Designing a minibinder against a Sulfobacillus phosphoesterase

This site on a phosphoesterase from Sulfobacillus thermosulfidooxidans poses a mixed chemical problem. A binder must satisfy the backbone hydrogen-bonding groups of a β-strand while accommodating greasy, polar and charged side chains nearby.

Target sequence, possibly a single domain: MRYLVVADIHGHLERLKPLMDSTMLLDGVIGAGDFYRDGQWLADNFGVPYYGAQGNNDHEETAAWITMWAVDHIRFGVIHGHQWVSSRRQQGLWHFAESHRLDVVIFGHTHRRQHFVHGETIFFNPGSVFRPRGFPPGVGWIAGETKDQLKIWWEDLPFSSKT

Starting binder, 66 residues: LSYPVRVHLIDPKARKEVTVIVYPDGSVTVEGSDSLEEALRRAGFPEESVRIYREWVRDLAELARQ

Here is the predicted structure of the unmutated complex.
């Protein structure tokens, strides 16, 4: 599979235009919230499935807190992470993964690029499209056909406008 | 805050989405499938996830109250 991973766009979809101008085949968009509808709009633009989670600034009644799915025997979950204060977030994410036997957890909220492993679970935060902390504005990618062959990386957006 | 929590279970191959709605009183509804067990199995989750899911609903309801 190949997923485009986004979080914390906060309505700044114009920053994703260079990706939308490219002819790229995707199997889905993973959106970790703020805003849920931003990721959905992006998935609709590519004509692919959306795997979304609402963030702390989402107000849509129909937006999911959590989305879970499996592909190629890899179990995925997406959750924004605002459900926990910073001192408890890592343990909360670990519990979420263990309770559902997830192989990959996508989260957002912190606006930081994060990639770590606990047990057999990979945790990935794509950072923020709008206001990243410690990194350029960017997106994430997940690609591969098996858990052992998964490639997970960040891509910097082509410009760093602060408008 | 007392509002429902929505969890999406997606089967990418069948392009089916099931919504599990957890209410503040702990009650649960399922939309988009005849059974929660079938939806979990098709989404690639193990049989024990079906049993554990009912217990996890309470945890989701507690998260919704925070």
């Amino acid at each position: 599979m190949r997923y485009l991973v986004v979080a914390d766009i906060h309505g700044h979809l114009e920053r994703l235009k260079p990706l939308m101008d490219s002819t790229m085949l995707l199997d889905g968009v993973i959106g970790a919230g703020d805003f849920y509808r931003d990721g959905q709009w992006l998935a609709d633009n590519f004509g692919v499935p959306y795997y979304g989670a609402q963030g702390n600034n989402d107000h849509e009644e129909t937006a999911a807190w959590i989305t879970m799915w499996a592909v190629d025997h890899i179990r995925f979950g997406v959750i924004h992470g605002h459900q926990w204060v910073s001192s408890r977030r890592q343990q909360g994410l670990w519990h979420f993964a263990e309770s559902h036997r997830l192989d990959v957890v996508i989260f957002g909220h912190t606006h930081r690029r994060q990639h770590f492993v606990h047990g057999e679970t990979i945790f990935f935060n794509p950072g923020s499209v709008f206001r990243p902390r410690g990194f350029p504005p960017g997106v994430g990618w997940i690609a591969g056909e098996t858990k052992d062959q998964l490639k997970i990386w960040w891509e910097d957006l082509p410009f760093s406008s602060k408008t | 805050l007392s509002y429902p929590v929505r969890v999406h279970l997606i089967d990418p191959k069948a392009r089916k989405e099931v919504t599990v709605i957890v209410y503040p009183d702990g009650s649960v509804t399922v939309e988009g499938s005849d059974s929660l067990e079938e939806a979990l199995r098709r989404a690639g989750f193990p049989e024990e996830s079906v049993r554990i899911y009912r217990e996890w609903v309470r945890d989701l309801a507690e998260l919704a109250r925070q």

Initially, the binder's first strand pairs with the target strand around Met68, while its second helix lies against the target's Trp65, Ile66 and His100. All structures and binding changes here are computed, not measured. Each round makes substitutions in the binder's parent sequence, which is replaced only by a variant predicted to bind better.

1. The variant combining Arg6→Asn, Glu48→Gln and Leu63→Lys comes out far behind the parent sequence in predicted affinity. No reliable complex emerges. Arg6, in the first strand, had hydrogen-bonded to the target's Glu61 backbone, and Leu63, in the second helix, had rested against target Trp65 and Gln83. Shortening one and charging the other could both hurt, but neither is tested alone.

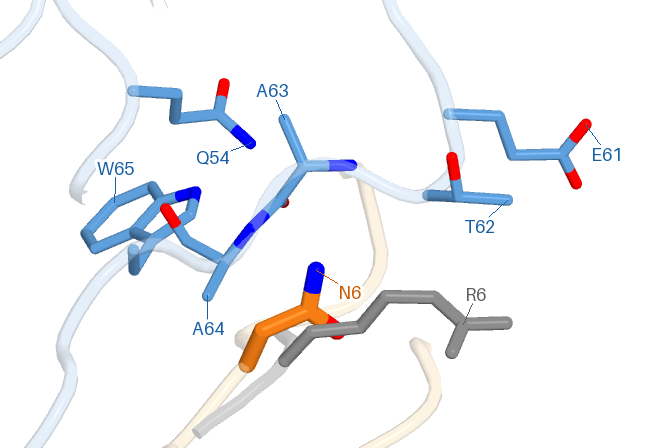
Arg6→Asn overlaid on the parent's pose near target Glu61, Thr62 and Trp65, with the old side chain gray, the new one orange and target residues blue. Each close-up shows one of several predicted models, with close polar atoms joined by dashes; a bond that most other predictions lack is treated as absent in the text.

2. The Ala64→Asn variant is predicted to bind about as well as its parent. The longer side chain, on the second helix, makes fuller contact with target Trp65, but binder Trp56 loses its hydrogen bond to target His100, perhaps cancelling the gain.

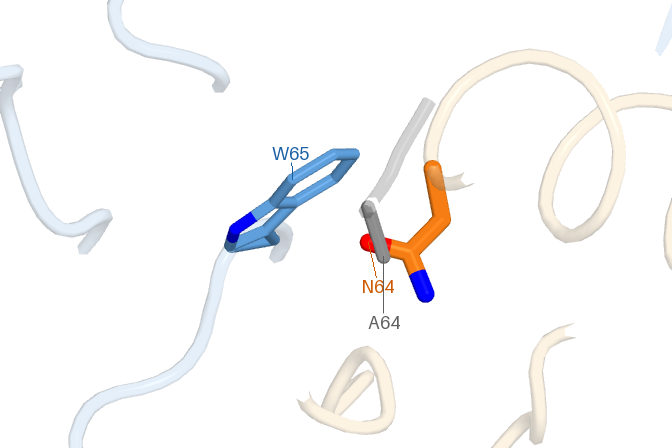
Ala64→Asn beside target Trp65.

3. Making Arg6→Trp and Ile10→Val together leaves predicted binding essentially unchanged. The binder docks differently, however: the backbone of position 6 pairs with target Met68 instead of Trp65, and that of position 10 with Ala70 instead of Met68. Because backbone hydrogen bonds are available to most residues, a strand can plausibly slide into another register.

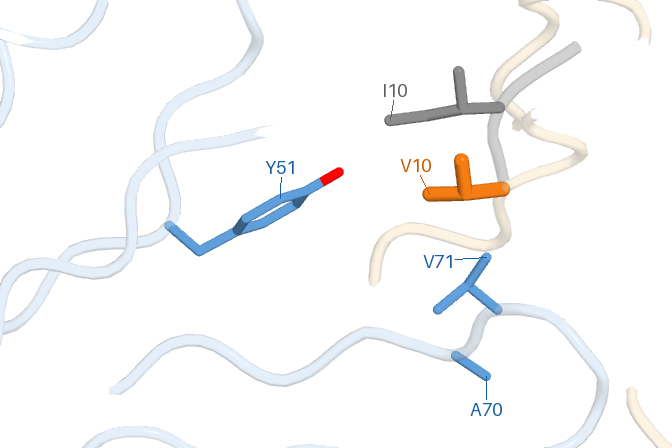
Ile10→Val near target Tyr51, Ala70 and Val71, with the old binder overlaid on the new pose.

4. With Val7→Trp and His8→Glu, computed affinity falls far below the parent's, and the binder finds no dependable placement. Val7 had touched target Ile66, while His8 paired with the backbone of target Ile66 and Met68. A bulky ring and a negative charge may be too much for the middle of this pairing.

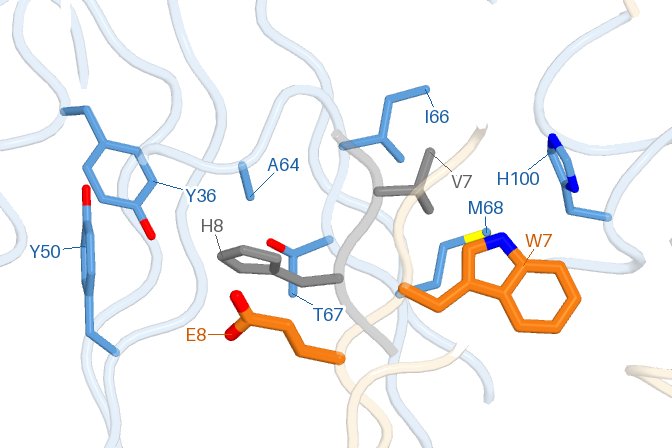
Val7→Trp and His8→Glu near target Ile66, Thr67 and Met68.

5. The Leu9→Met variant is expected to bind worse. Leu9, in the first strand, sat against target Met68, which the flexible methionine only grazes. The pose shifts, and despite new contacts from the second helix, binder Ala43 loses its backbone bond to target Ala70 and binder Phe45 leaves target Met68 and Trp69. Branched leucine seems to seat the binder better.

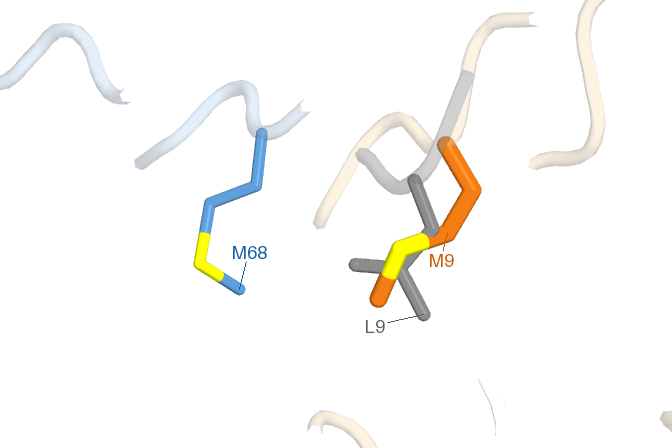
Leu9→Met beside target Met68.

6. Arg15→Lys, in the second strand, leaves modelled binding much as it is. Both side chains are positive, and neither holds a steady contact with the target in this pose.

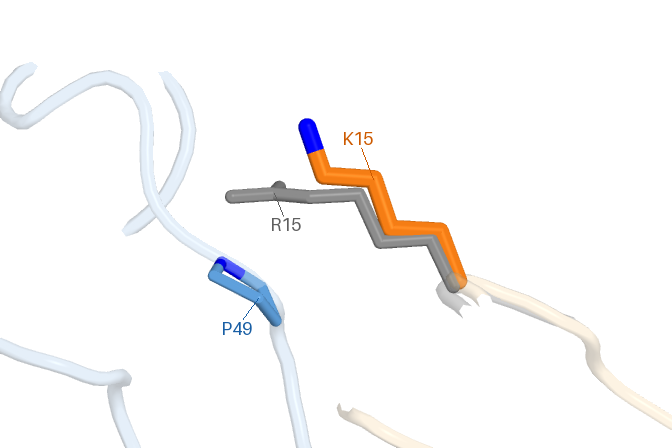
Arg15→Lys near target Pro49.

7. The predicted affinity of the Asp59→Leu variant comes out even with the parent's. Both side chains merely brush target His95 from the second helix, so swapping charge for hydrocarbon apparently achieves little without closer contact.

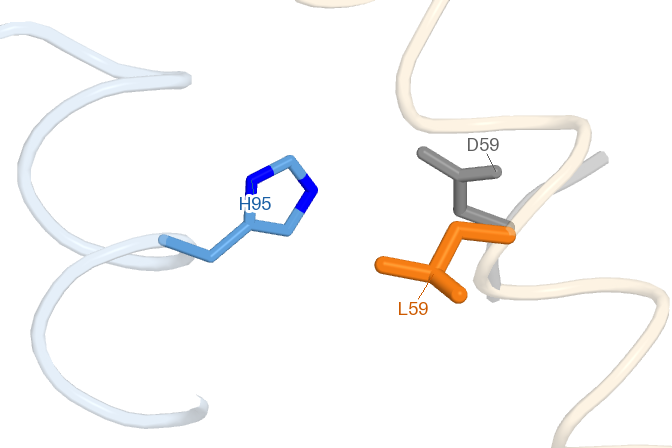
Asp59→Leu near target His95.

8. The Trp56→Thr variant is predicted to bind worse. From the second helix, threonine still touches target Met68 and hydrogen-bonds to His100. Yet the binder's Ala43 and Phe45 lose the same contacts as in round 5, suggesting that the large indole helps hold that neighbouring segment against the target.

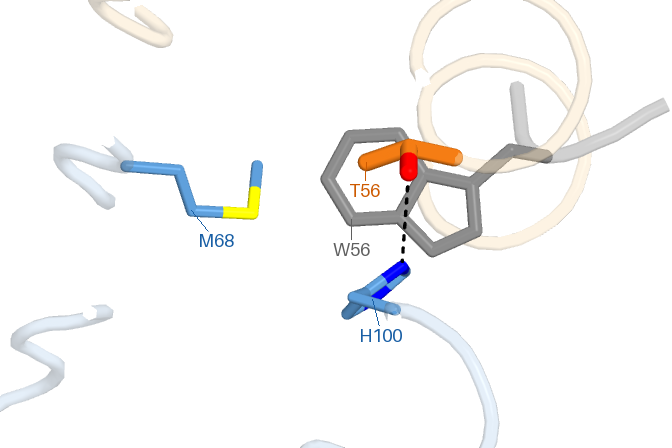
Trp56→Thr near target Met68 and His100, with the old binder overlaid on the new pose.

9. Ser49→Asp greatly strengthens predicted binding. Serine, early in the second helix, had no lasting target contact, whereas aspartate forms salt bridges with the target's Arg75 and Arg101. Complementing this positive patch is the likely benefit, and binder Arg15 also now reaches target Gly47 and Pro49. This variant becomes the parent sequence.

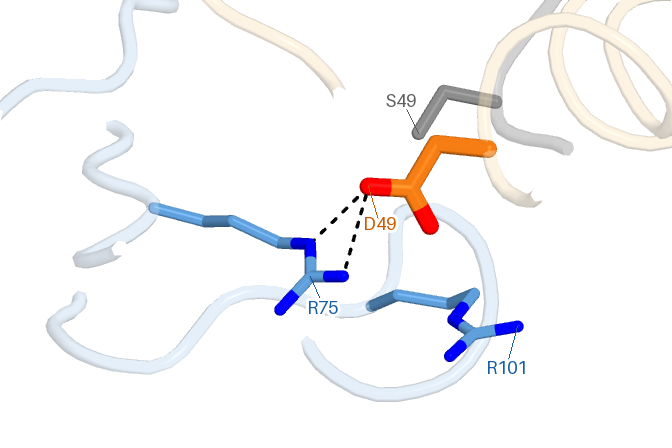
Ser49→Asp with target Arg75 and Arg101, with the old binder overlaid on the new pose.

10. Pro4→Gly with Asp59→Phe comes out ahead in computed affinity. Loop position 4 only skims target Trp65 either way. Asp59, which in this parent hydrogen-bonds to target His95 and touches Ser99 and His100, gives way to a ring that contacts all of these plus Phe96. Aromatic packing against this helix is a plausible explanation, though the substitutions are not separated. Both are carried forward.

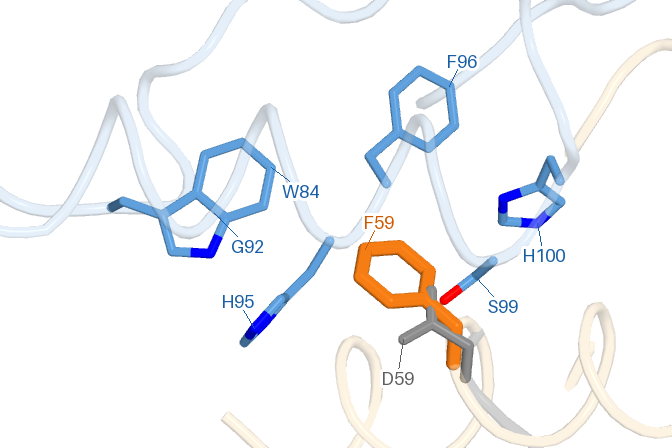
Asp59→Phe among target His95, Phe96, Ser99 and His100.

11. The Ile52→His variant is expected to bind about as well. Isoleucine, on the second helix, leaned against target Arg101, while histidine makes no consistent contact. That packing appears dispensable, and the parent sequence stays.

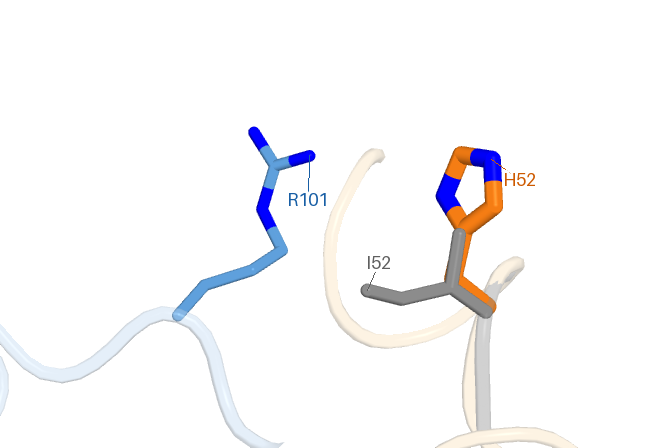
Ile52→His near target Arg101.

12. Together, His8→Ile, Arg15→Leu and Leu63→Met weaken predicted binding. Ile8 preserves the strand pairing, and Met63 keeps target Trp65 while trading Gln83 for Trp84. Leu15 still touches target Pro49 but cannot hydrogen-bond to the Gly47 backbone as arginine did, and binder Gln66 loses its bond to target Gln83. These polar losses may explain the decline.

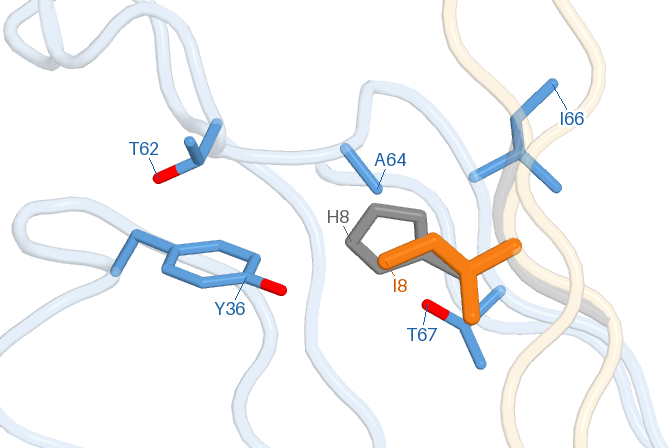
His8→Ile near target Ala64, Ile66 and Thr67.

13. The variant with Ile10→Val, Leu40→Met and Ile52→His moves ahead of its parent in predicted affinity. Val10 keeps target Tyr51 and the Met68 backbone pairing but drops Thr67. Position 40, in the first helix, has no steady target contact before or after, and His52 only grazes target Arg101. The contacts do not explain the gain, and His52 alone was neutral in round 11. All three substitutions enter the parent sequence.

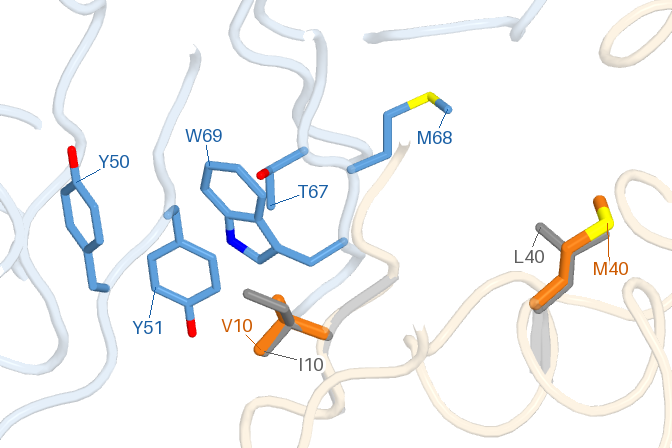
Ile10→Val and Leu40→Met, shown with target Tyr51, Thr67 and Met68.

14. The Leu9→Gly, Glu48→Ala and Arg58→Leu variant is predicted to bind far worse, and it yields no trustworthy pose. Glycine removes the side chain that met target Met68 and tends to destabilize strands. Alanine cannot form the salt bridge that Glu48, in the second helix, made with target Arg101. Either could matter, while Arg58 had no stable target contact to lose.

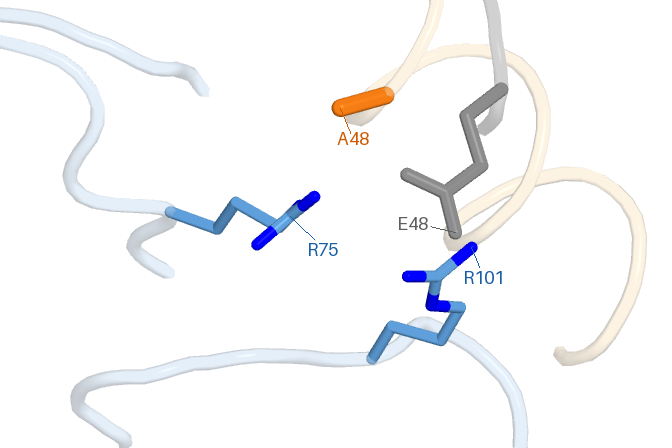
Glu48→Ala overlaid on the parent's pose near target Arg75 and Arg101.

15. Phe45→Ile with Leu60→Asn sharply weakens modelled binding. From its loop, Phe45 spanned target Met68, Trp69, Ala70 and Arg75, but isoleucine reaches only Met68. Asn60, on the second helix, hydrogen-bonds to target His100, which leucine had only brushed. The lost ring is a likely cause, although the polar residue at 60 may share responsibility.

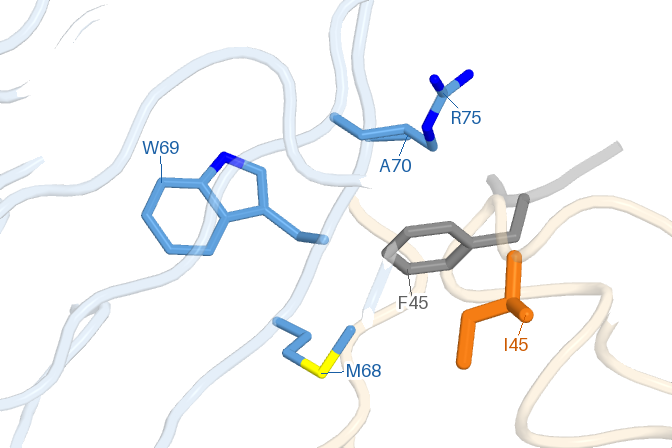
Phe45→Ile near target Met68, Trp69, Ala70 and Arg75.

16. With Val10→Ile, Asp49→Ser and Arg54→Pro, predicted affinity comes out level with the parent's. Ile10 regains target Thr67, and position 54 has no regular target contact either way. Ser49 gives up the salt bridges, surprisingly without overall cost. Binder His52 now hydrogen-bonds to target Arg101 and may compensate, so the value of Asp49 seems to depend on its surroundings.

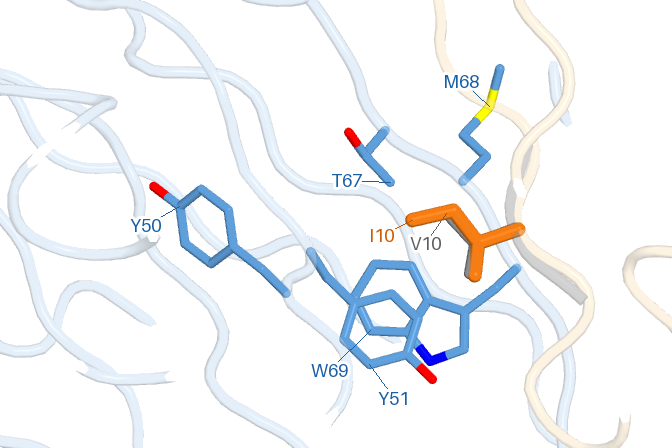
Val10→Ile near target Tyr51, Thr67 and Met68.

17. The His8→Phe variant is predicted to bind about as well. Phenylalanine gives up histidine's hydrogen bond to target Tyr36, but adds contact with target Ala63 and preserves the backbone pairing. An uncharged ring of either kind appears to fit.

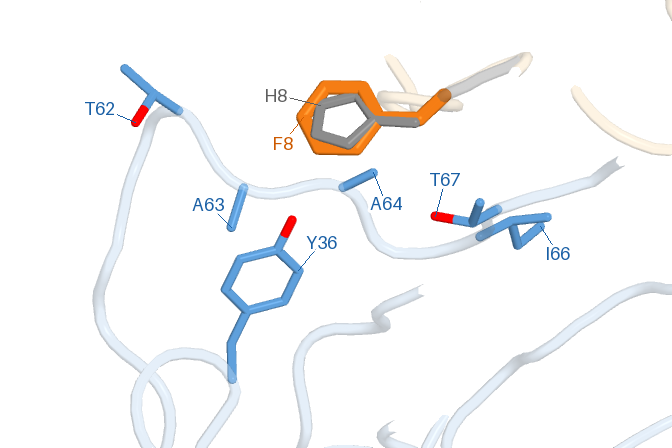
His8→Phe near target Tyr36, Ala63, Ala64 and Thr67.

The best design comes from round 13 and carries Pro4→Gly, Ile10→Val, Leu40→Met, Ser49→Asp, Ile52→His and Asp59→Phe. It is predicted to bind far better than the starting binder, with a confidently modelled interface.

Final sequence: LSYGVRVHLVDPKARKEVTVIVYPDGSVTVEGSDSLEEAMRRAGFPEEDVRHYREWVRFLAELARQ

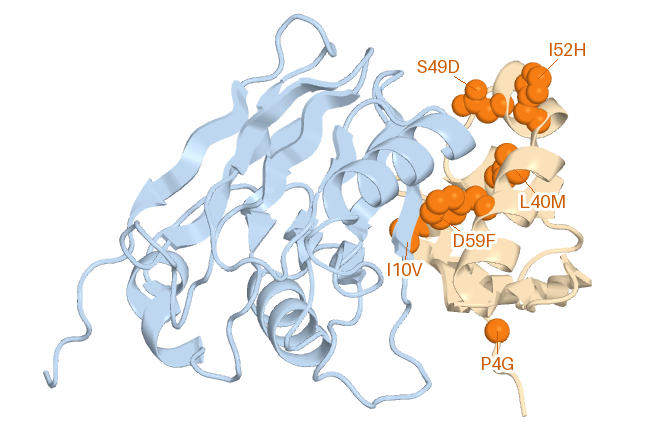
The final complex, with the target pale blue, the binder pale orange and side chains that differ from the start as orange spheres.

For this target, the predictions favor a binder whose residues 6 to 10 pair with the target backbone from Trp65 to Met68, with histidine or phenylalanine at position 8 and a branched side chain at 10. Binder Leu9, Phe45 and Trp56 surround target Met68, and every variant altering one of them is predicted to bind worse. Acidic residues at binder positions 48 and 49 suit the target's Arg75 and Arg101, although Asp49 is replaceable in one context. The favored design also has an aromatic ring at 59 against the target helix around Phe96, leucine at 63 against target Trp65, and arginine at 15 reaching the target's Gly47 backbone.

The predictions argue against shrinking or loosening the side chains around target Met68. Less certainly, since these substitutions come only in combinations, they also disfavor bulk at binder position 7, a negative charge at 8, neutralizing Glu48, and polar or charged replacements for Leu60 and Leu63.